# A nanobody against a DUF5666 domain-containing protein

An exposed phenylalanine marked the binding site on this target, a DUF5666 domain-containing protein from Pseudomonadota. It lay on a surface of strands and adjoining loops, among tyrosines, lysines and acidic residues. All structures here were computed, and the effect of each swap was judged from a prediction of the interface rather than measured.

Target sequence: MKQFKTLLTQLLVITSLMLPWATTAALETFEKAGHITSIGYDTFTMRDQKYRISPSAQLKSNDASRNKFSDFKKGDEIYFKGKILNGVFYVDIIFYEKPDLS

Starting nanobody: QVQLVESGGGLVQAGGSLRLSCAASESNSSIWSMGWFRQAPGPEREFVATIMVEATFTYYRNSVKGRFTISRDNAKNTVYLQMNNMKPEDTAVYYCAAGNSVRLRRTGLVDYWGQGTQVTVSS

Computed backbone of the complex, before any changes:
Amino acid sequence: MKQFKTLLTQLLVITSLMLPWATTAALETFEKAGHITSIGYDTFTMRDQKYRISPSAQLKSNDASRNKFSDFKKGDEIYFKGKILNGVFYVDIIFYEKPDLS
Amino acid sequence: QVQLVESGGGLVQAGGSLRLSCAASESNSSIWSMGWFRQAPGPEREFVATIMVEATFTYYRNSVKGRFTISRDNAKNTVYLQMNNMKPEDTAVYYCAAGNSVRLRRTGLVDYWGQGTQVTVSS
């Protein structure tokens, strides 16, 4: 009787303290810049790190030759950010700036 | 149409500090970066500092690096330029700039200009 009531009280306290923290307060995020080292269908690499393009990812480009991800090539300089889920780097936004040819 | 409004200019003694503010009337998808250019007597506006609106990347003219800090308040569409240890050569009209460029380092990349605010550093 005593031990069962004590265990219930401890469970309620632990559950109550855990509920505010049961949700991850923030996702781990990243921001990177550099040159693409390899390109796949919905992935690319930079400095030996693989990145996956989220289905909802935004591409912001000021160059008509780079208006969609399939336009990108090895060596292109990009700025990008996203989130890390289960060790996978998901890209949510990519910026491509037309190279300065002046 | 985006409007940029600068404030915070004025007169300061050498070694002093000023903080400039630039409020954008709205954001849109063509504004990747906001920043500051300046024009002293001479042919062109020169790049000072820029910050990306959706990232933490910042870029500075070499002569201001370590003395000037650009920052952004995302909720207010406002950028700030904290200018410390000011020198007479910092005297110029400072222009807020915005555009669809990551570094926004050339005037030809700027889509929106502010009216300018005078900064004068007395020796």
């Amino acid at each position: 009787m005593k031990q069962f009531k004590t265990l219930l009280t401890q469970l309620l306290v632990i559950t109550s303290l855990m509920l505010p923290w049961a949700t991850t307060a923030a996702l781990e995020t990243f921001e990177k810049a550099g040159h693409i080292t390899s390109i796949g269908y919905d992935t690319f690499t930079m400095r030996d790190q693989k990145y996956r393009i989220s289905p909802s990812a935004q591409l912001k480009s000021n160059d008509a030759s780079r208006n969609k991800f399939s336009d990108f090539k090895k060596g292109d300089e990009i700025y990008f950010k996203g989130k890390i889920l289960n060790g996978v780097f998901y890209v949510d936004i990519i910026f491509y700036e037309k190279p300065d040819l002046s | 149409q985006v409007q940029l409004v600068e404030s915070g200019g004025g007169l300061v003694q050498a070694g002093g500090s000023l903080r400039l503010s630039c409020a954008a009337s709205e954001s849109n998808s063509s504004i990747w970066s906001m920043g500051w250019f300046r024009q002293a007597p001479g042919p062109e506006r020169e790049f000072v500092a820029t910050i990306m609106v959706e990232a933490t990347f910042t870029y500075y003219r070499n002569s201001v690096k370590g003395r000037f800090t650009i920052s952004r308040d995302n909720a207010k569409n406002t950028v700030y330029l904290q200018m410390n240890n000011m020198k007479p050569e910092d005297t110029a009209v400072y222009y807020c700039a915005a555009g669809n460029s990551v570094r926004l380092r050339r005037t030809g990349l700027v889509d929106y200009w502010g009216q300018g605010t005078q900064v004068t550093v007395s020796s």

Residues were numbered sequentially along each chain, without an antibody numbering scheme. At the start, CDR1 lay against that phenylalanine, target F95, and against target K60 to N62. CDR2 covered target E31 to A33, Y79 and K81, while CDR3 reached target E77, E97 and D100. Each mutant was made from, and compared with, the best design up to that point, called the parent sequence.

Mutant 1. W32Q put glutamine in place of a CDR1 tryptophan that rested against target K60, S61, N62, F95 and Y96. The mutant came out far behind in the prediction. It could not be placed reliably on the target, which suggested that a smaller, polar side chain was a poor substitute for the broad indole ring.

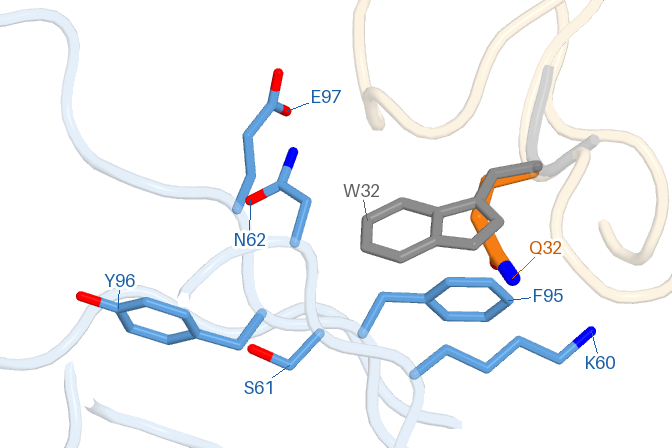
W32Q laid onto the parent's pose near target K60, N62 and F95, with the old side chain gray, the new one orange and target residues blue. Dashes in these pictures mark polar contacts in a single prediction; the description keeps to bonds found in a majority of the models.

Mutant 2. S29D in CDR1 and A55P in CDR2 changed residues that only grazed target K60 and E31, respectively. The result was about level with the parent sequence, which was kept. D29 formed a salt bridge with target K60, and P55 lay against target E31, Y79, F80 and F95. Binder E54 gained a salt bridge to target K81, but it and binder T56 each lost a hydrogen bond, so gains and losses may have cancelled.

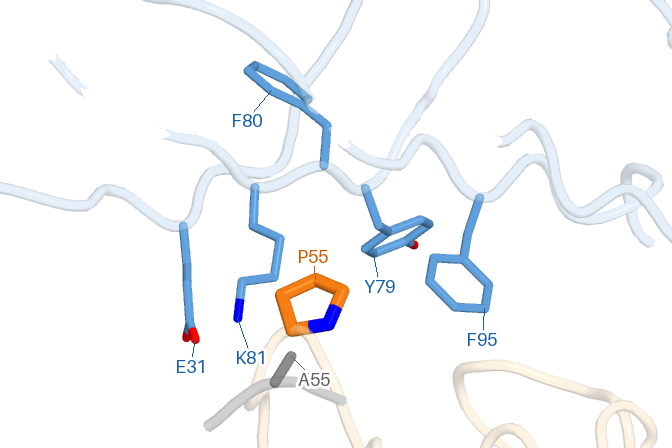
A55P beside target E31, Y79, F80, K81 and F95.

Mutant 3. E54K reversed the charge of a CDR2 residue that made a backbone hydrogen bond to target K81. The prediction put it behind. That bond survived and the lysine leaned on target I93, but its positive charge sat close to target K60, making repulsion the likely cost.

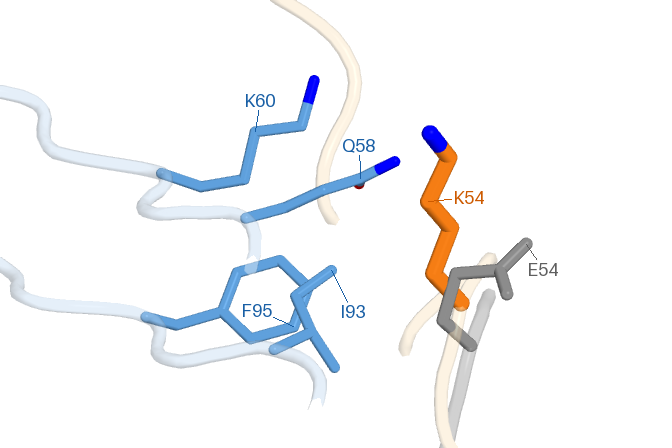
E54K with target K60, I93 and F95.

Mutant 4. N100Y and S101A altered neighbours in CDR3, where N100 had a backbone hydrogen bond to target N62 and S101 a hydrogen bond to target E97. This pair fell far behind, and no dependable binding geometry emerged. The bulk of the tyrosine or the loss of the serine hydroxyl could have been responsible.

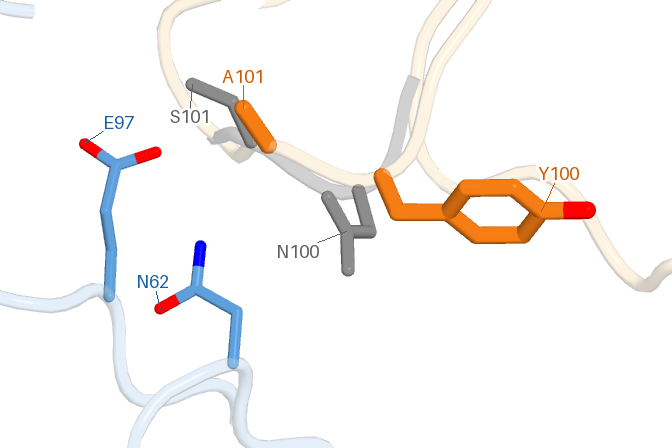
N100Y and S101A near target N62 and E97.

Mutant 5. S101R and L109D, both in CDR3, replaced the serine bonded to target E97 and a leucine that brushed the same glutamate. The mutant came out ahead and became the parent sequence. R101 lay along target E97, formed a salt bridge with it and hydrogen-bonded to the backbone of target K98. D109 had no lasting contact, so the arginine seemed the likelier contributor, though neither swap was tried alone.

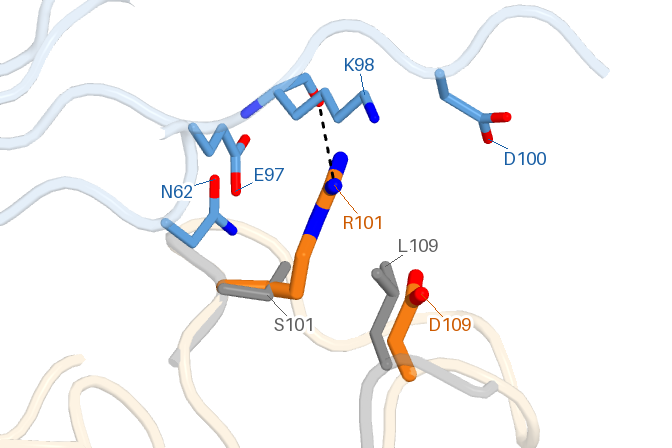
S101R and L109D with target E97, K98 and D100.

Mutant 6. N100Q and R106T were both in CDR3. N100 made the backbone bond to target N62, while R106 formed a salt bridge with target D100 and a hydrogen bond with target S102. Together the swaps finished behind. Q100 kept its bond and added packing against target N62, but T106 no longer held the target, so losing the charge pair was a plausible cause.

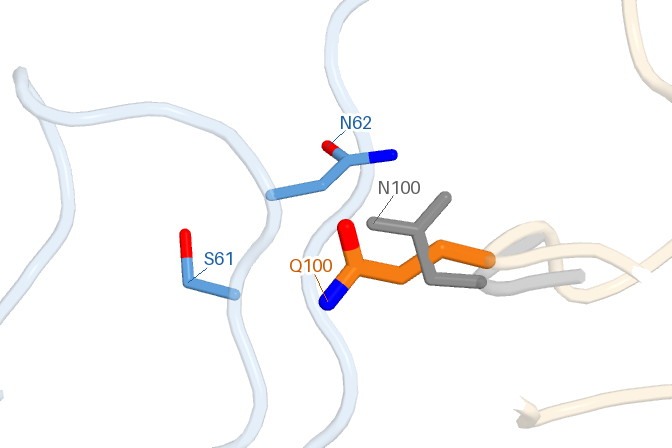
N100Q next to target S61 and N62.

Mutant 7. M52F and T58A changed a CDR2 methionine that touched target F95 and a threonine with no regular target partner. The mutant trailed the parent sequence in the prediction. F52 reached both target Y79 and F95, and A58 stayed out of contact. Binder E54 gained contact with target F95 but lost the salt bridge it had by then with target K60, perhaps because the rigid ring nudged the loop.

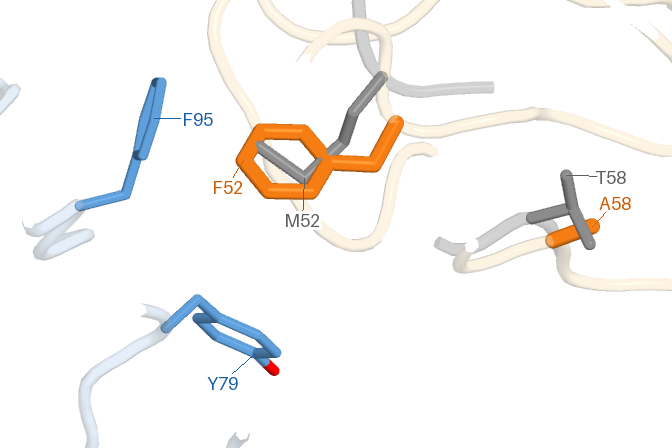
M52F and T58A near target Y79 and F95.

Mutant 8. M52P and A55L replaced the same methionine on target F95 and a CDR2 alanine that just reached target E31 and K81. This combination came out ahead, and both swaps were carried forward. P52 made no consistent contact, whereas L55 settled against target E31, K81 and F95. Binder E54 also gained packing on target F95, and binder R103 on target Y79. Leucine probably filled space left by alanine, and proline may have shaped the loop, but their shares could not be separated.

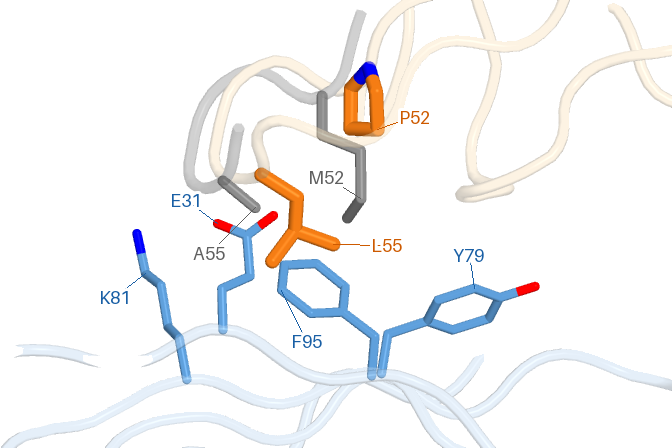
M52P and A55L with target E31, Y79, K81 and F95.

Mutant 9. R101Y exchanged the CDR3 arginine that paired with target E97 and bonded to the backbone of target K98. The prediction placed the tyrosine ahead, and it joined the parent sequence. Its ring lay against target N62 and E97. Both polar links were gone, so covering these loop residues with a flat ring apparently mattered more than matching the glutamate's charge.

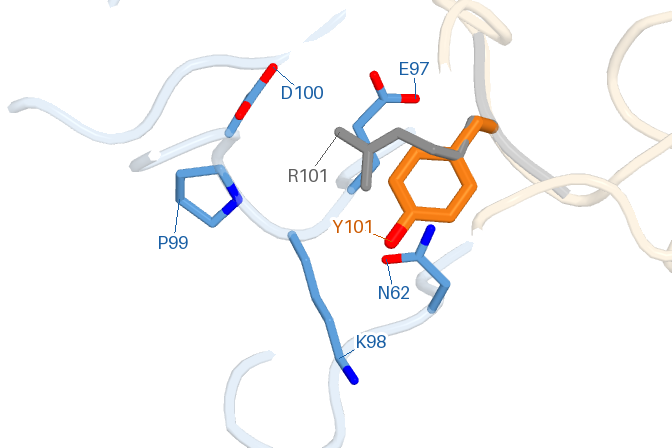
R101Y among target N62, E97 and K98.

Mutant 10. W32F shrank the CDR1 ring spanning target K60 to N62, F95 and Y96, while F57W enlarged the CDR2 ring on target E31, K32, A33 and Y79. The mutant landed far behind. F32 no longer reached target Y96. W57 kept its packing partners, with a different hydrogen bond to target E31, and binder R103 lost a backbone bond to target E97. Reduced coverage by F32 was a possible cause, though the larger W57 could also have contributed.

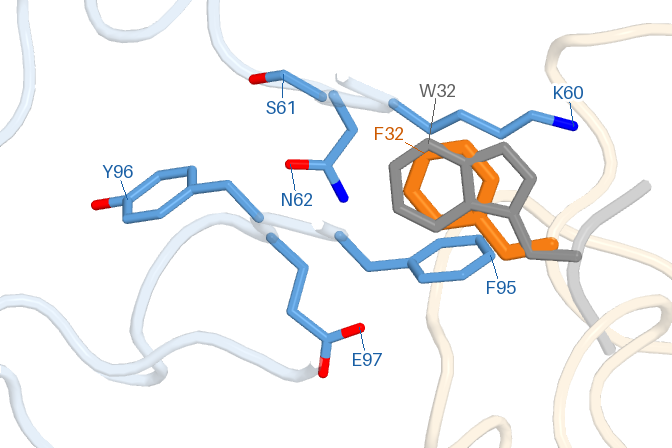
W32F with target K60, N62, F95 and Y96.

Mutant 11. S29D was combined with E54M. In CDR1, S29 skimmed target K60; in CDR2, E54 formed a salt bridge with that lysine and also contacted target K81 and F95. The prediction was essentially unchanged, and neither swap was kept. D29 took over the salt bridge, while M54 retained the backbone bond to target K81 and rested on target K60, I93 and F95. One acidic residue may simply have stood in for the other.

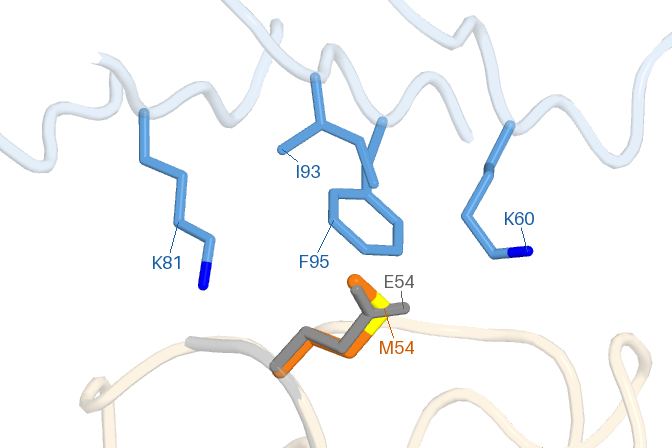
E54M beside target K60, K81, I93 and F95.

Mutant 12. F57L and Y101P removed two aromatic rings, one in CDR2 covering target E31 to A33 and Y79, the other in CDR3 on target N62 and E97. The pair came out far behind. L57 kept a backbone bond to target E31 but packed only against target Y79, and P101 scarcely met the tyrosine's former partners. Lost surface contact at either position or both probably explained the drop.

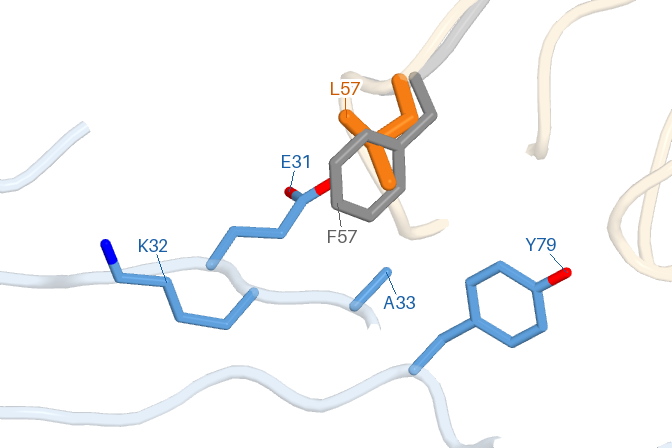
F57L with target E31, K32, A33 and Y79.

Mutant 13. L55F and Y59F, both in CDR2, changed the leucine on target E31, K81 and F95 and a tyrosine at the edge of target Y79. The mutant roughly tied with the parent sequence and was not adopted. F55 added contacts with target Y79 and F80, and F59 remained peripheral. Binder E54 switched its salt bridge from target K60 to K81, while binder W32 and F57 each lost an interaction, so fitting the larger ring may have cost what it gained.

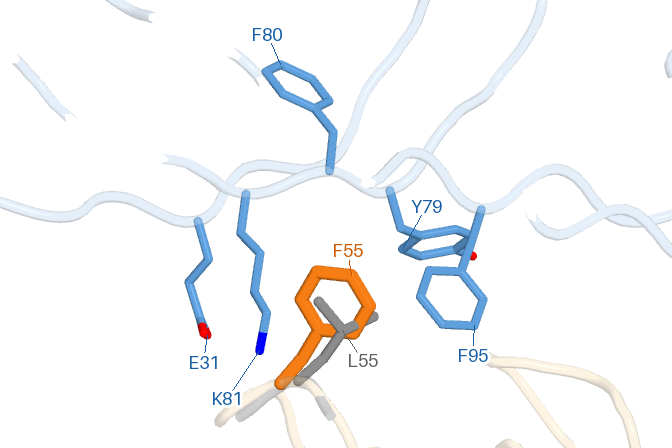
L55F among target E31, Y79, F80, K81 and F95.

Mutant 14. Y59N and Y101L replaced the CDR2 tyrosine that brushed target Y79 and the CDR3 tyrosine on target N62 and E97. In the prediction, this mutant fell behind. N59 had no persistent contact, and L101 touched target E97 but missed N62. This was consistent with a preference for a ring at binder position 101, although an effect of Y59N could not be excluded.

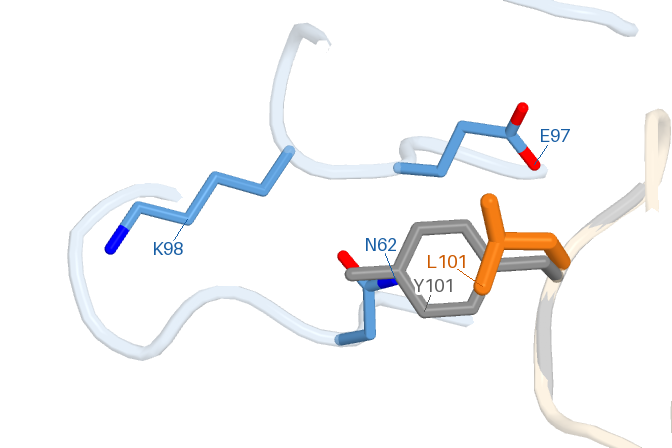
Y101L near target N62, E97 and K98.

Mutant 15. L55R introduced a positive charge where the CDR2 leucine sat against target E31, K81 and F95. It came out far behind, with no trustworthy placement on the target. Although target E31 offered an opposite charge, arginine was probably ill suited to a snug spot beside a lysine and an aromatic ring.

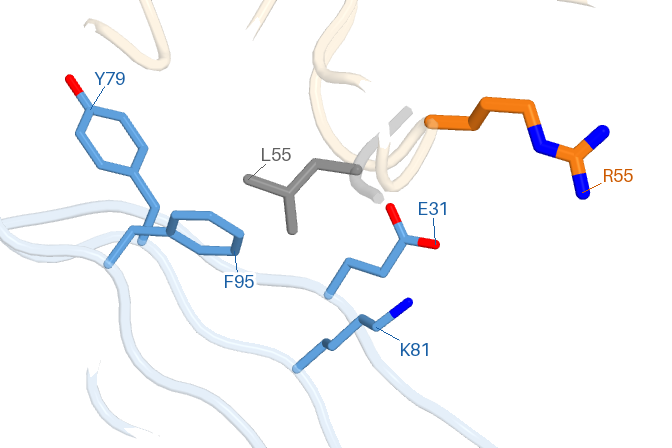
L55R with target E31, Y79, K81 and F95.

Mutant 16. L55G removed that same leucine side chain, and V102T added polarity to a CDR3 valine that touched target Y79 and F95 and made a backbone bond to target E97. The prediction left this mutant far behind. G55 hardly met the target, whereas T102 kept the valine's contacts and added a hydrogen bond to target E97. Binder T56, Y101 and R103 each lost an interaction. An emptied space and a more flexible CDR2 were likely factors, though the threonine was not tested separately.

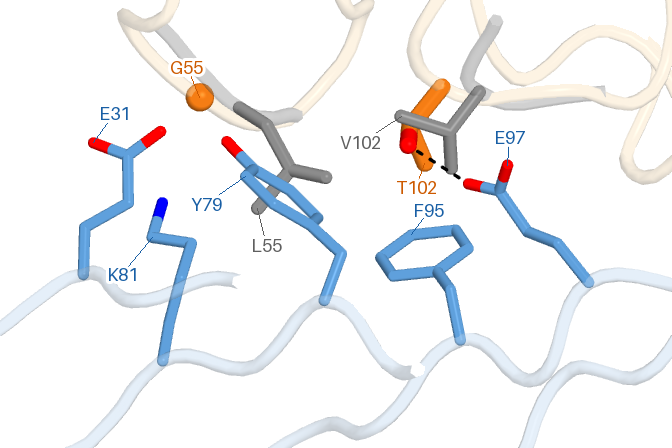
L55G and V102T near target E31, Y79, K81, F95 and E97.

Mutant 17. L55P and R106P put prolines in place of the CDR2 leucine on target E31, K81 and F95 and the CDR3 arginine paired with target D100. The mutant ended far behind, and its position on the target was uncertain. Proline at binder position 55 had been tolerated in mutant 2, although there it replaced alanine. Here the loss of leucine, the loss of arginine or backbone strain could each have mattered.

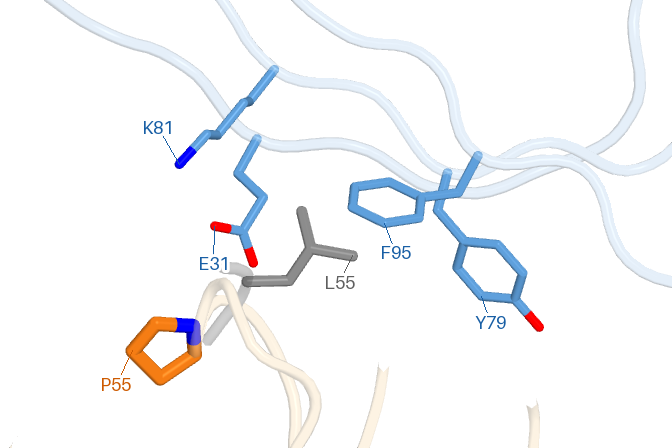
L55P laid onto the parent's pose beside target E31, Y79, K81 and F95.

Mutant 18. W32F and R106N changed the CDR1 tryptophan across target K60 to N62, F95 and Y96, and the CDR3 arginine on target D100. They came out far behind the parent sequence. F32 again missed target Y96, N106 lost hold of the target, and binder R103 lost its salt bridge with target E77. The smaller ring and the missing charge pairs may both have contributed.

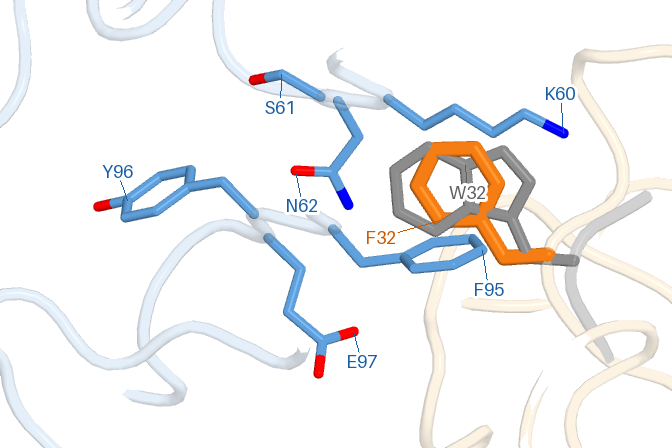
W32F among target K60, S61, N62, F95 and Y96.

Mutant 19. Y59R placed arginine at the CDR2 position that only just touched target Y79. It came out about even, and the parent sequence was retained. R59 found no stable partner, while binder L55 gained contact with target Y79 and binder F57 lost its backbone bond to target E31. The position was probably too peripheral to matter much.

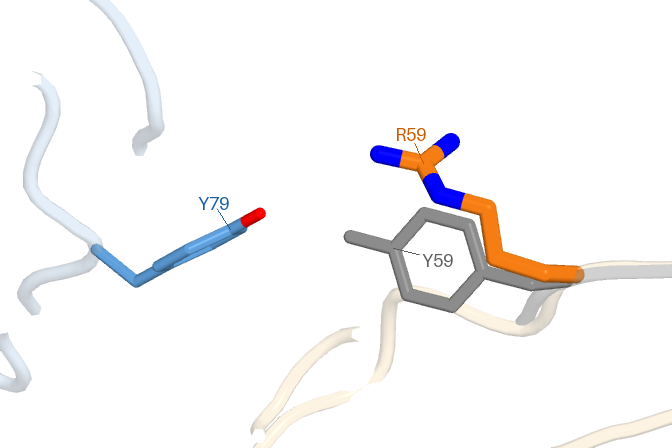
Y59R near target Y79.

The best design overall was mutant 9, which carried M52P, A55L, S101Y and L109D relative to the start. It came out far ahead of the starting nanobody, with a confidently predicted interface.

Final nanobody: QVQLVESGGGLVQAGGSLRLSCAASESNSSIWSMGWFRQAPGPEREFVATIPVELTFTYYRNSVKGRFTISRDNAKNTVYLQMNNMKPEDTAVYYCAAGNYVRLRRTGDVDYWGQGTQVTVSS

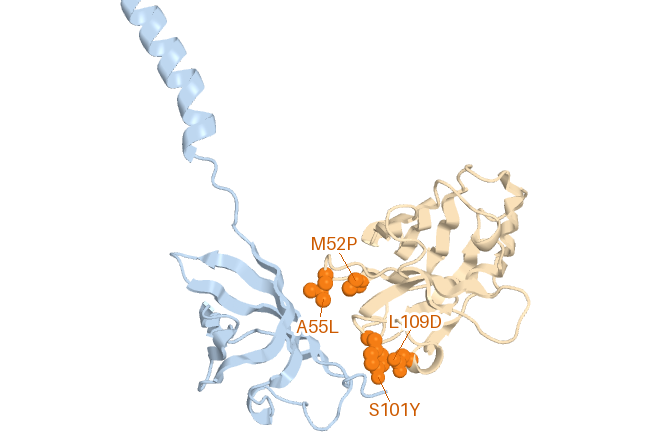
The final complex, with the target pale blue, the nanobody pale orange and the side chains that differ from the start as orange spheres.

The predictions favored a binder that covered target F95, Y79 and their neighbours with aromatic and nonpolar side chains. That meant tryptophan at binder position 32, leucine or the roughly equivalent phenylalanine at 55, phenylalanine at 57 and valine at 102. At binder position 101, tyrosine against target N62 and E97 was preferred even to a salt-bridging arginine. Around this core, the favored design paired binder E54 with target K60, binder R103 with target E77 and binder R106 with target D100, while binder T56 and N100 supplied hydrogen bonds.

Single swaps argued against glutamine at binder position 32 and positive charge at 54 or 55. Paired swaps argued, less directly, against shrinking the rings at binder positions 32, 57 and 101, emptying position 55 or giving up R106. Binder position 59 appeared tolerant, and extra contacts brought no predicted advantage when they displaced comparable ones nearby.